This site on large ribosomal subunit protein uL23, from Pelotomaculum thermopropionicum, poses a problem of mixed chemistry. Charged side chains lie beside hydrophobic ones across helix, strand and loop, and a binder has to cover the oily groups without stranding the charges away from water.

The target sequence is: MKDPRDILRKPVVTEKSTSLLQDNKYTFIVDPRANKTEIKEAVEKIFKVKVEKVNTMRVKGRIKRVRNIPGKTPDYKKAIVKLRQGDKIELFEGM

The binder is a nanobody, starting from: EVQLVESGGGLVQPGGSLTLSCAASGFTVSDYLMAWYRQAPGKKRELVAGIYRSGDTEYMDSVKGRFTISRDNAKNSVYLQMNSLRAEDTAVYYCARGKNFLLRSLRSVDSWGQGTLVTVSS

Computed backbone of the complex, before any changes:
Amino acid sequence: MKDPRDILRKPVVTEKSTSLLQDNKYTFIVDPRANKTEIKEAVEKIFKVKVEKVNTMRVKGRIKRVRNIPGKTPDYKKAIVKLRQGDKIELFEGM
Amino acid sequence: EVQLVESGGGLVQPGGSLTLSCAASGFTVSDYLMAWYRQAPGKKRELVAGIYRSGDTEYMDSVKGRFTISRDNAKNSVYLQMNSLRAEDTAVYYCARGKNFLLRSLRSVDSWGQGTLVTVSS
């Protein structure tokens, strides 16, 4: 059984992702091989909530230099997850 | 028994560098969300940097580009490399183990170290 913590990698905290909280939408970096069903199940299991909708997008890694040595960050998948009305995740408590 | 022991704090001049270490016992650091928090006198304890189980990292905006969190699984340790230190970085720094993905909530921390003092003054 794939660990839900291997599907959800970290929350995304930006001005855009924070504004989506008004619509009960939460943004995560997820395993690029995960499908929408796996993401939904992982969120529901980890946070004990009901997910209404999952939208995903693949984001290509960026080329960057570390001490003038070129490198590329890995590709990742971003997921925007809409929860059932009345459910919430306290990712940003104290913001 | 879970233990987190911080070391590496001290007095440093502005622009200087320090490396904080957190030696963990009673669990494997790579299985958990690990983080550094700091608390200046009269202020709330705040997240500085975190490293998720996946290896992805997160930093508060004021330390991005200056601080680097890392872990060494062979030594079961987490590190905070602090460069270009400023007076406002003066605080007690705490190593923490998190329950889940909720680094920005102190309620998500299930274990704290005792802290190591970092003082940045000229």
């Amino acid at each position: 059984m794939k660990d839900p913590r291997d599907i959800l990698r970290k929350p995304v905290v930006t001005e855009k992702s924070t504004s989506l909280l008004q619509d009960n939408k939460y943004t995560f970096i997820v395993d690029p091989r995960a499908n929408k069903t796996e993401i939904k199940e992982a969120v529901e299991k980890i946070f004990k909530v009901k997910v209404e909708k999952v939208n995903t997008m693949r984001v290509k890694g960026r080329i960057k230099r570390v001490r003038n040595i070129p490198g590329k960050t890995p590709d990742y998948k971003k997921a925007i997850v809409k929860l059932r009305q009345g459910d919430k995740i306290e990712l940003f408590e104290g913001m | 028994e879970v233990q987190l022991v911080e070391s590496g704090g001290g007095l440093v001049q502005p622009g200087g560098s320090l490396t904080l270490s957190c030696a963990a016992s009673g669990f494997t650091v790579s299985d958990y969300l690990m983080a550094w928090y700091r608390q200046a006198p009269g202020k709330k304890r705040e997240l500085v940097a975190g490293i998720y189980r996946s290896g992805d990292t997160e930093y508060m905006d004021s330390v991005k580009g200056r601080f680097t969190i890392s872990r060494d699984n062979a030594k079961n340790s987490v590190y905070l490399q602090m460069n270009s230190l400023r007076a406002e970085d003066t605080a007690v720094y705490y190593c923490a183990r998190g329950k889940n993905f909720l680094l920005r909530s102190l309620r998500s921390v299930d274990s704290w170290g005792q802290g190591t003092l970092v003082t940045v003054s000229s």

Every structure and outcome here is computed, and none rests on a binding measurement. Residues are numbered sequentially along each chain, not by an antibody scheme. Each mutant is made from, and compared with, the best design so far, called the parent sequence.

## Y52E

Tyr52, in the binder's CDR2 loop, rests against target Lys10 and Pro11. How does predicted binding shift, if at all, with Y52E?

It shifts downward, and the parent sequence stays. The mutant has no reliable modelled pose. Glutamate might seem a natural partner for lysine, but it probably cannot replace the broad surface of the ring.

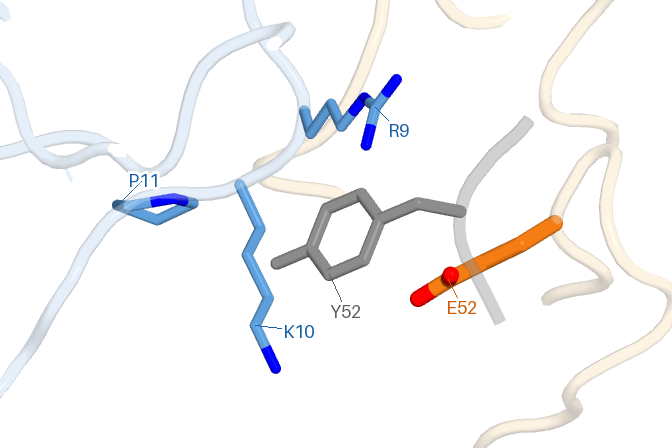
Y52E is shown near target Arg9, Lys10 and Pro11, with the old side chain gray, the new one orange and target residues blue. Throughout, dashed lines are the polar contacts of just the one model drawn; only those that persist from model to model count as bonds in the text.

## L102M and R104L

In the binder's CDR3 loop, Leu102 touches target Phe47 and Leu91, while Arg104 only grazes target Val13, Leu91 and Glu93. Do L102M and R104L render the binder less effective?

No, it is predicted to be far more effective, and this mutant becomes the parent sequence. The pose shifts, setting Met102 among target Leu8, Arg9, Lys10, Pro11, Phe28 and Phe47. Leu104 lies against target Phe92 and forms a backbone-to-backbone hydrogen bond with Leu91. CDR2 gains hydrogen bonds to the target backbone at Arg5 and Arg9, although binder Phe101 leaves target Leu8 and Arg9. A flexible methionine and an oily leucine plausibly suit these nonpolar surfaces, but neither can be credited alone.

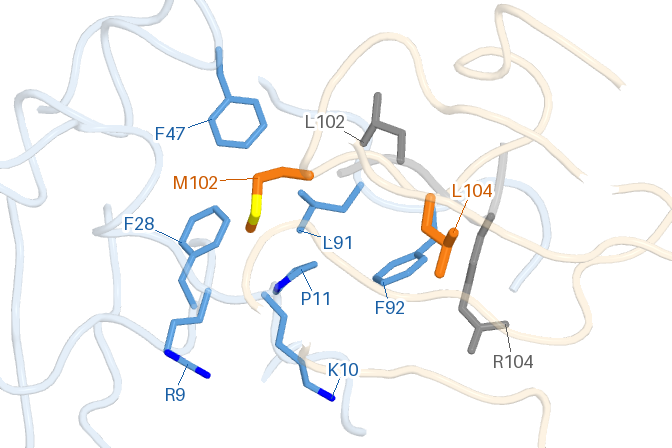
L102M and R104L are shown, the old binder laid onto the new pose, with target Arg9, Lys10, Pro11, Phe28, Phe47, Leu91 and Phe92.

## Y52W and L104R

Binder Tyr52 covers target Lys10 and Pro11, and binder Leu104 engages target Leu91 and Phe92. How does a mutant with Y52W and L104R compare with the parent sequence?

It is predicted to underperform by a wide margin and is dropped. No dependable pose emerges. The larger ring may fit poorly, the charge may be unwelcome beside target Phe92, or both.

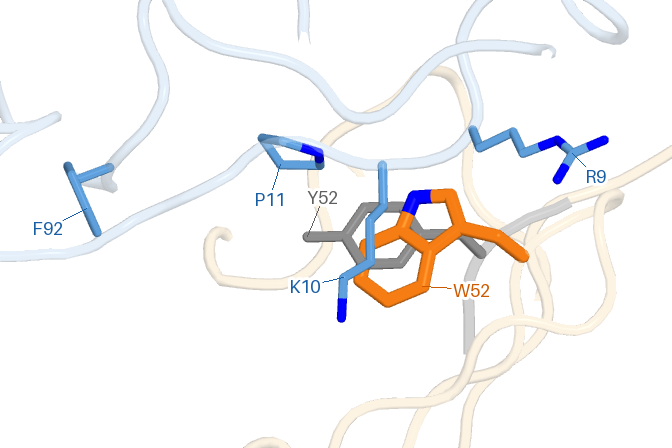
Y52W is shown with target Arg9, Lys10, Pro11 and Phe92.

## L103I

Leu103 in CDR3 leans on target Phe47 and Leu91. Which way, if either, does L103I move binding?

Predicted binding moves upward, and L103I joins the parent sequence. Ile103 touches the same residues, so the contacts do not explain the gain.

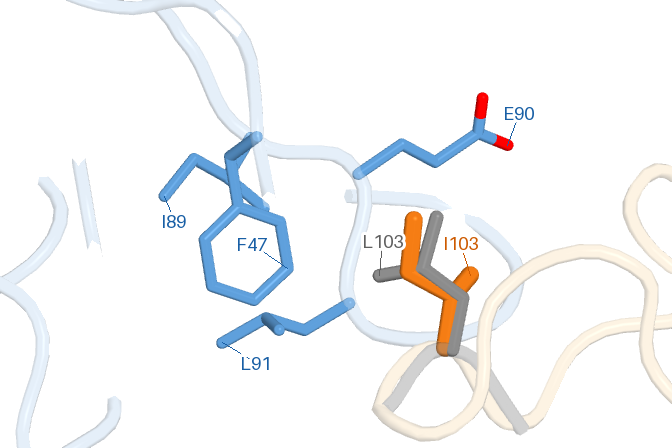
L103I is shown beside target Phe47, Ile89, Glu90 and Leu91.

## Y52V

The ring of binder Tyr52 still lies on target Lys10 and Pro11. Does Y52V make the binder less effective?

Yes, far less effective in the prediction, so tyrosine stays. The mutant cannot be placed with confidence. Valine is hydrophobic but short, which suggests that this position needs reach and shape as well as nonpolar surface.

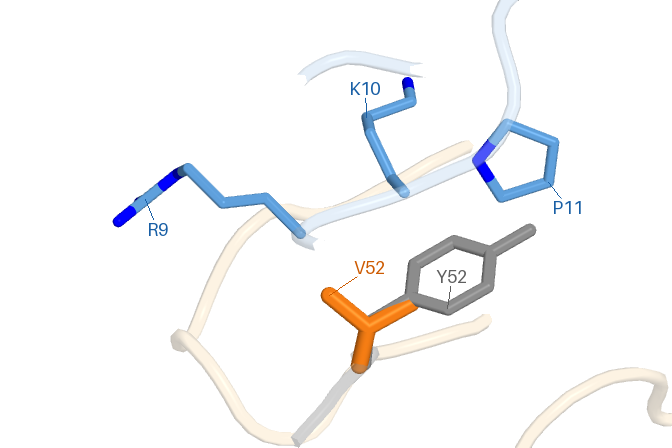
Y52V is laid onto the earlier design's pose, near target Arg9, Lys10 and Pro11.

## D56W

Asp56 in CDR2 touches target Arg9 and Lys10 and forms a salt bridge with the arginine. How does D56W fare against the parent sequence?

It is predicted to roughly match it and is not adopted. Trp56 keeps both neighbours and reaches target Ile29 and Tyr76, but the salt bridge goes, as does the backbone hydrogen bond from binder Thr57 to target Lys10. Added packing may offset the lost polar bonds.

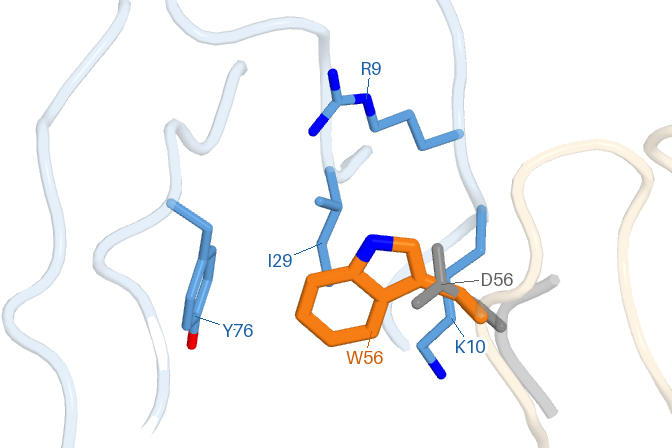
D56W is shown among target Arg9, Lys10, Ile29 and Tyr76.

## D56K

Binder Asp56 pairs its negative charge with target Arg9, next to Lys10. What happens to binding with D56K?

Computed binding falls sharply, and aspartate is kept. No trustworthy pose results. Since neutral tryptophan is tolerated, repulsion from the two basic target residues is a likelier cause than the missing salt bridge.

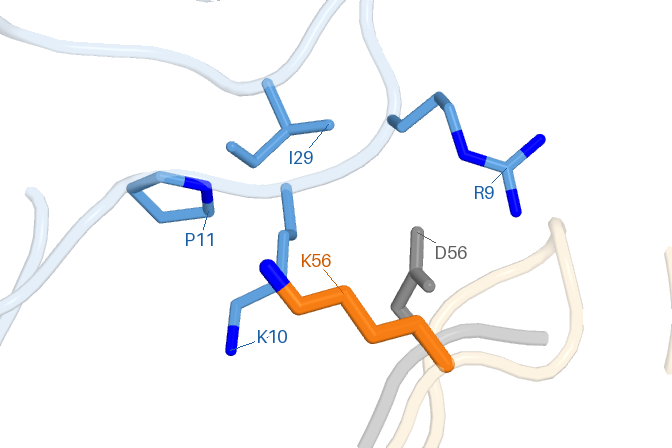
D56K is laid onto the earlier design's pose, near target Arg9, Lys10, Pro11 and Ile29.

## S54Y and I103T

Ser54 in CDR2 touches target Arg9 and hydrogen bonds to its backbone, while binder Ile103 meets target Phe47 and Leu91. Do S54Y and I103T leave the binder less effective?

Yes, it is expected to be less effective, and neither mutation is kept. Tyr54 touches target Arg9 but now hydrogen bonds to Asp6. Thr103 leaves target Phe47 and bonds to the backbone of Glu90. Contacts rearrange along the target's Glu90 to Glu93 loop, and binder Asp56 loses its salt bridge. The new hydrogen bonds apparently fail to repay the losses, though either mutation could be responsible.

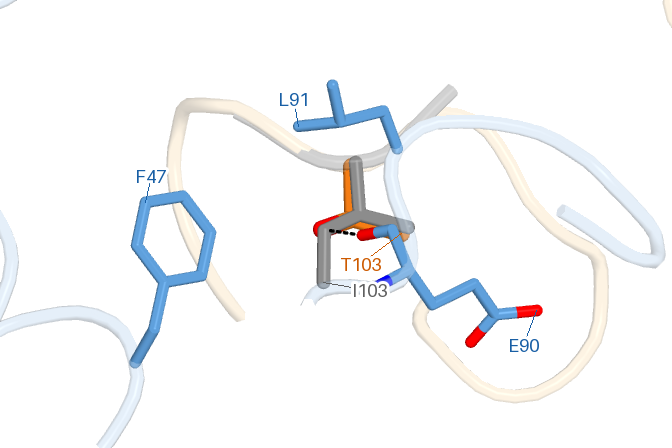
I103T is shown with target Phe47, Glu90 and Leu91.

## F101W

Phe101 in CDR3 sits against target Arg5 and Ile46. How does F101W measure up to the parent sequence?

It is predicted to fall far short and is set aside. Trp101 keeps target Arg5 but loses Ile46, and binder Arg53 loses its hydrogen bond to the Arg5 backbone. The double ring is probably too bulky to settle here.

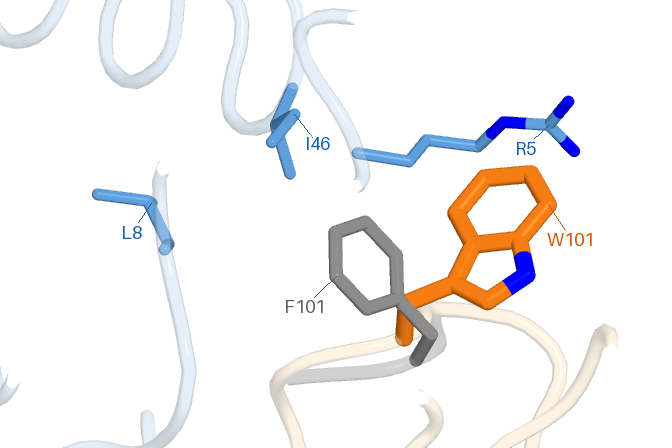
F101W is shown near target Arg5, Leu8 and Ile46.

## N100R

Asn100 in CDR3 hydrogen bonds to the backbone of target Ile46. Does binding shift with N100R?

It shifts steeply downward in the model, so asparagine stays. Arg100 finds no lasting contact. Binder Arg53 gains a salt bridge to target Asp3, and binder Glu58 meets target Phe92 as binder Ser105 leaves it. The short amide likely places a hydrogen bond that the long arginine cannot reproduce.

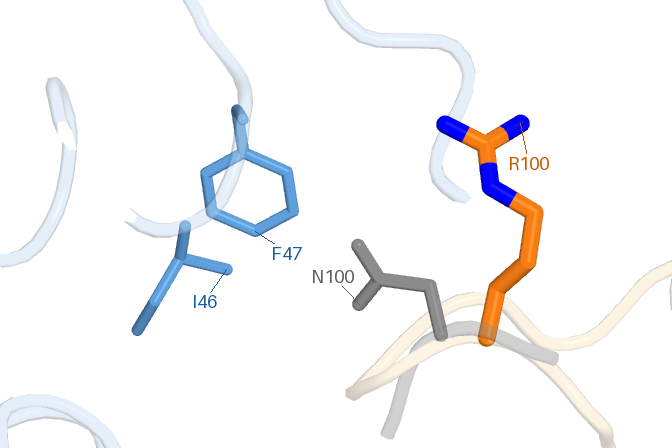
N100R is shown with target Ile46 and Phe47.

## T57Y

Thr57 in CDR2 hydrogen bonds through its backbone to target Lys10. Does T57Y render the binder less effective?

No, it is predicted to be about equally effective, and the parent sequence is unchanged. Tyr57 makes the same bond. The side chain probably matters little because the main chain supplies the contact.

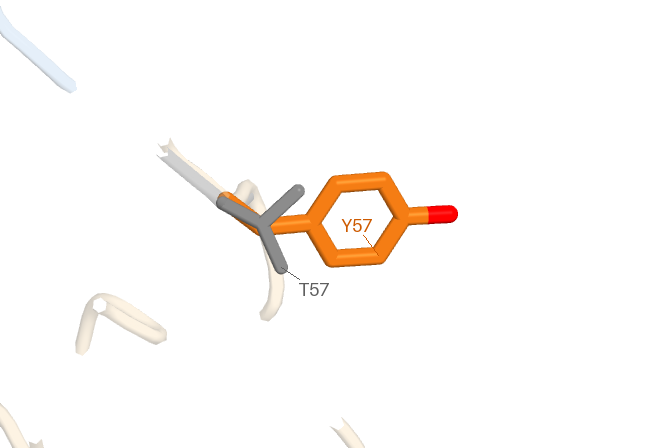
T57Y is shown with no target residue close enough to be drawn.

## S105G

Ser105 in CDR3 rests on target Phe92. How does S105G compare with the parent sequence?

It is expected to underperform, and serine remains. Gly105 merely brushes target Glu93. Binder Leu104 and Arg107 gain contacts with that glutamate, while binder Leu106 loses its backbone hydrogen bond to it. Glycine probably both removes packing and loosens the loop.

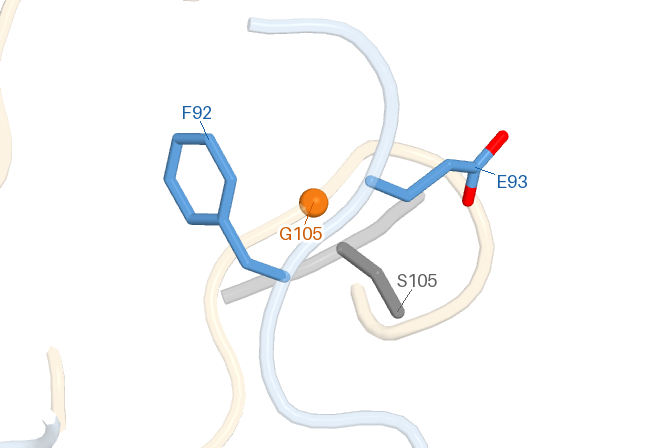
S105G is shown beside target Phe92 and Glu93.

## F101P

Binder Phe101 contacts target Arg5 and Ile46. How does binding shift, if at all, with F101P?

Modelled binding shifts upward, and this mutant becomes the parent sequence. Pro101 keeps both contacts, and binder Glu58 gains one with target Phe92. Binder Arg53 loses its bond to the target Arg5 backbone, and binder Met102 leaves target Phe28. An aromatic ring seems unnecessary here, and compact proline may steady the loop by restricting its backbone.

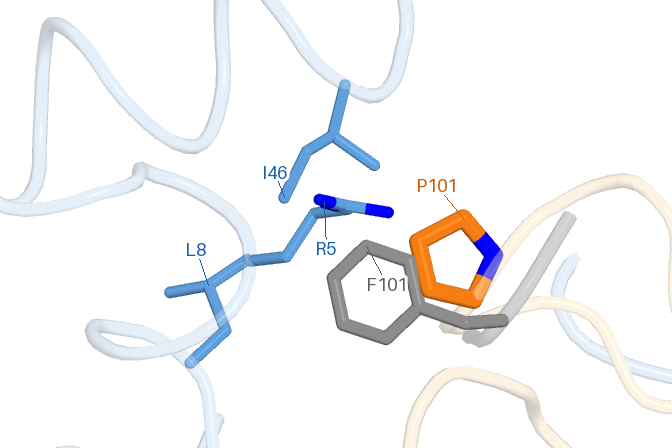
F101P is shown near target Arg5, Leu8 and Ile46.

## S105G in the Pro101 background

Binder Ser105 now touches both Phe92 and Glu93 of the target. Does S105G make this binder less effective?

Yes, it is predicted to be less effective, so serine is retained. Gly105 only skims target Glu93, and binder Glu58 loses target Phe92, though binder Leu104 gains a backbone bond with Glu93. The same result in two backgrounds suggests that this small side chain provides useful packing.

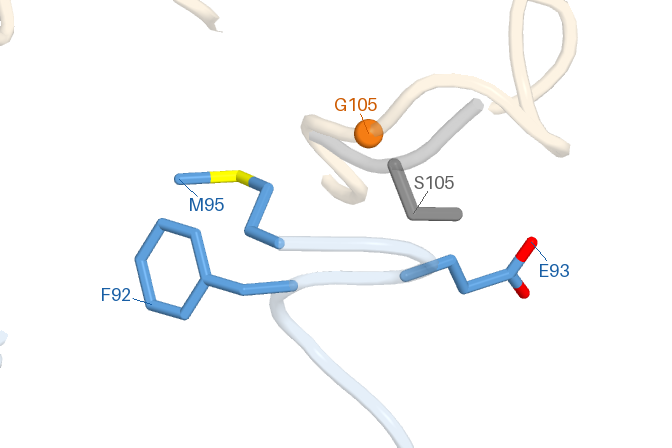
S105G is shown with target Phe92, Glu93 and Met95.

## T57Y and M102I

The backbone of binder Thr57 bonds to target Lys10, and binder Met102 nestles among target Leu8, Arg9, Lys10 and Phe47. How do T57Y and M102I together fare against the parent sequence?

They are predicted to underperform greatly and are discarded. Tyr57 keeps its bond. Ile102 trades target Arg9 and Lys10 for Pro11 and Phe28, and binder Glu58 loses target Phe92. T57Y alone makes little difference in an earlier background, so M102I is the likelier cause, perhaps because a branched chain cannot follow methionine's path along the strand.

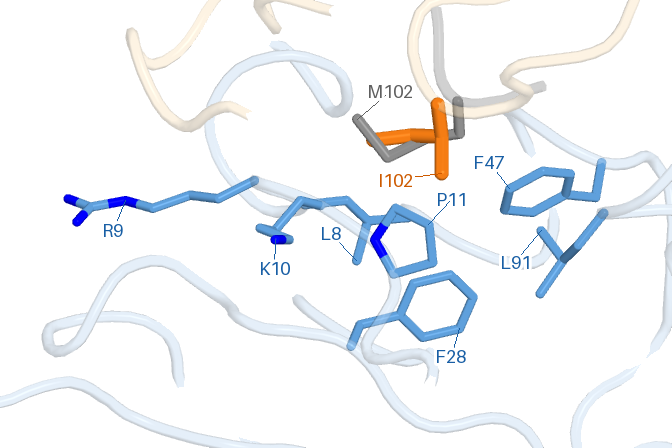
M102I is shown among target Leu8, Arg9, Lys10, Pro11, Phe28, Phe47 and Leu91.

## S54D

Binder Ser54 lies against target Arg9 and hydrogen bonds to its backbone. Which way, if either, does S54D move binding?

Predicted binding drops a long way, and serine stays. The mutant has no convincing pose. Despite the nearby positive charge, aspartate may fail because it is larger and cannot donate a hydrogen bond to a backbone carbonyl.

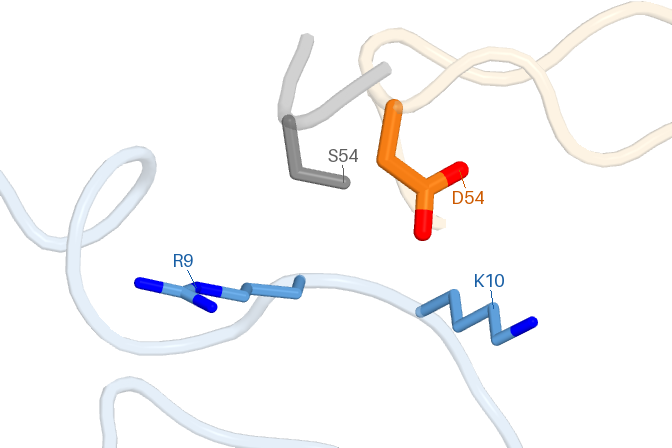
S54D is shown with target Arg9 and Lys10.

## S54T

Binder Ser54 offers a hydroxyl to the backbone of target Arg9. Does S54T, which keeps a hydroxyl and adds a methyl group, render the binder less effective?

Yes, less effective by prediction, and it is not carried forward. Thr54 preserves serine's contacts, and binder Met102 adds one with target Ile46, so the contacts do not explain the decline. Space may simply be tight.

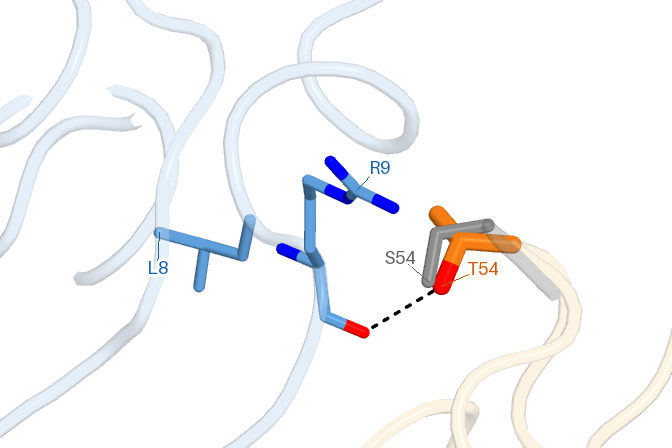
S54T is shown beside target Leu8 and Arg9.

## I103L and L104R

Binder Ile103 touches target Phe47 and Leu91, while binder Leu104 bonds to the target backbone at Leu91 and covers Phe92. How does a mutant with I103L and L104R compare with the parent sequence?

It is predicted to do far worse and is dropped. Leu103 keeps the same partners. Arg104 holds the backbone bond, but both it and binder Glu58 lose target Phe92. Leucine at 103 has already ranked below isoleucine, and uncovering Phe92 plausibly adds to the cost, though L104R is not tested alone.

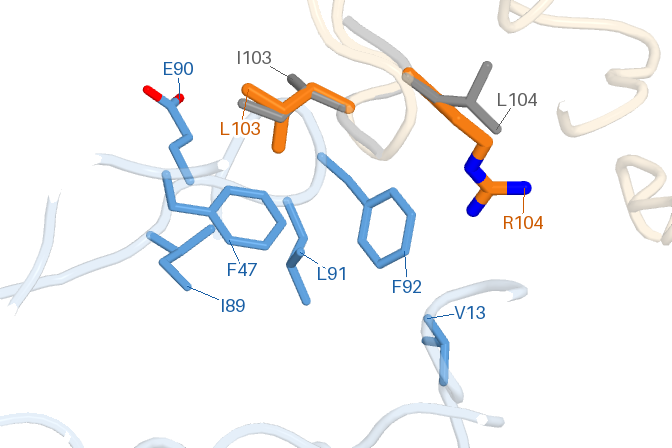
I103L and L104R are shown with target Val13, Phe47, Ile89, Glu90, Leu91 and Phe92.

## I103M

Binder Ile103 spans target Phe47 and Leu91. Does binding shift with I103M?

Predicted binding hardly shifts, and isoleucine stays. Met103 keeps target Phe47 and swaps Leu91 for Glu90, while binder Leu104 gains a backbone bond with target Glu93. These changes seem to balance.

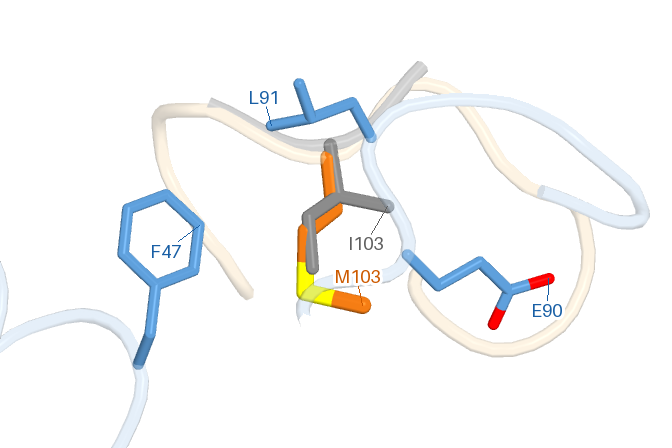
I103M is shown near target Phe47, Glu90 and Leu91.

## What this target wants

The best design overall carries F101P, L102M, L103I and R104L, and is predicted to bind far better than the starting design.

Its sequence is: EVQLVESGGGLVQPGGSLTLSCAASGFTVSDYLMAWYRQAPGKKRELVAGIYRSGDTEYMDSVKGRFTISRDNAKNSVYLQMNSLRAEDTAVYYCARGKNPMILSLRSVDSWGQGTLVTVSS

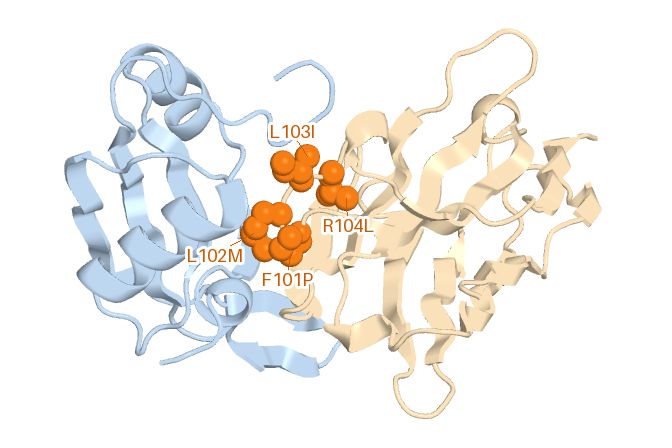
The whole final complex is shown with the target pale blue, the binder pale orange and the side chains that differ from the start as orange spheres.

Along the target's Arg9 to Pro11 strand, the predictions favor a CDR2 with tyrosine at 52 for packing and a small serine at 54 for bonding to the backbone. Binder Arg53, Asp56 and Glu58 form salt bridges with target Asp6, Arg9 and Lys10, respectively. Position 56 also accepts tryptophan, and position 57, which works through its backbone, accepts tyrosine.

In CDR3, they favor asparagine at 100 and compact proline at 101 against target Ile46, followed by a hydrophobic run. That means flexible methionine at 102 between the target strand and Phe47, isoleucine or methionine at 103 on Phe47, and probably leucine at 104 on Phe92. Binder Ser105 and backbone bonds from Leu104 and Leu106 complete the contact with the target's Leu91 to Glu93 loop.

The predictions disfavor glutamate or valine at binder position 52, larger residues at 54, lysine at 56, arginine at 100, tryptophan at 101 and glycine at 105. With less certainty, since they appear only in paired mutations, they also argue against tryptophan at 52, isoleucine at 102, threonine at 103 and arginine at 104.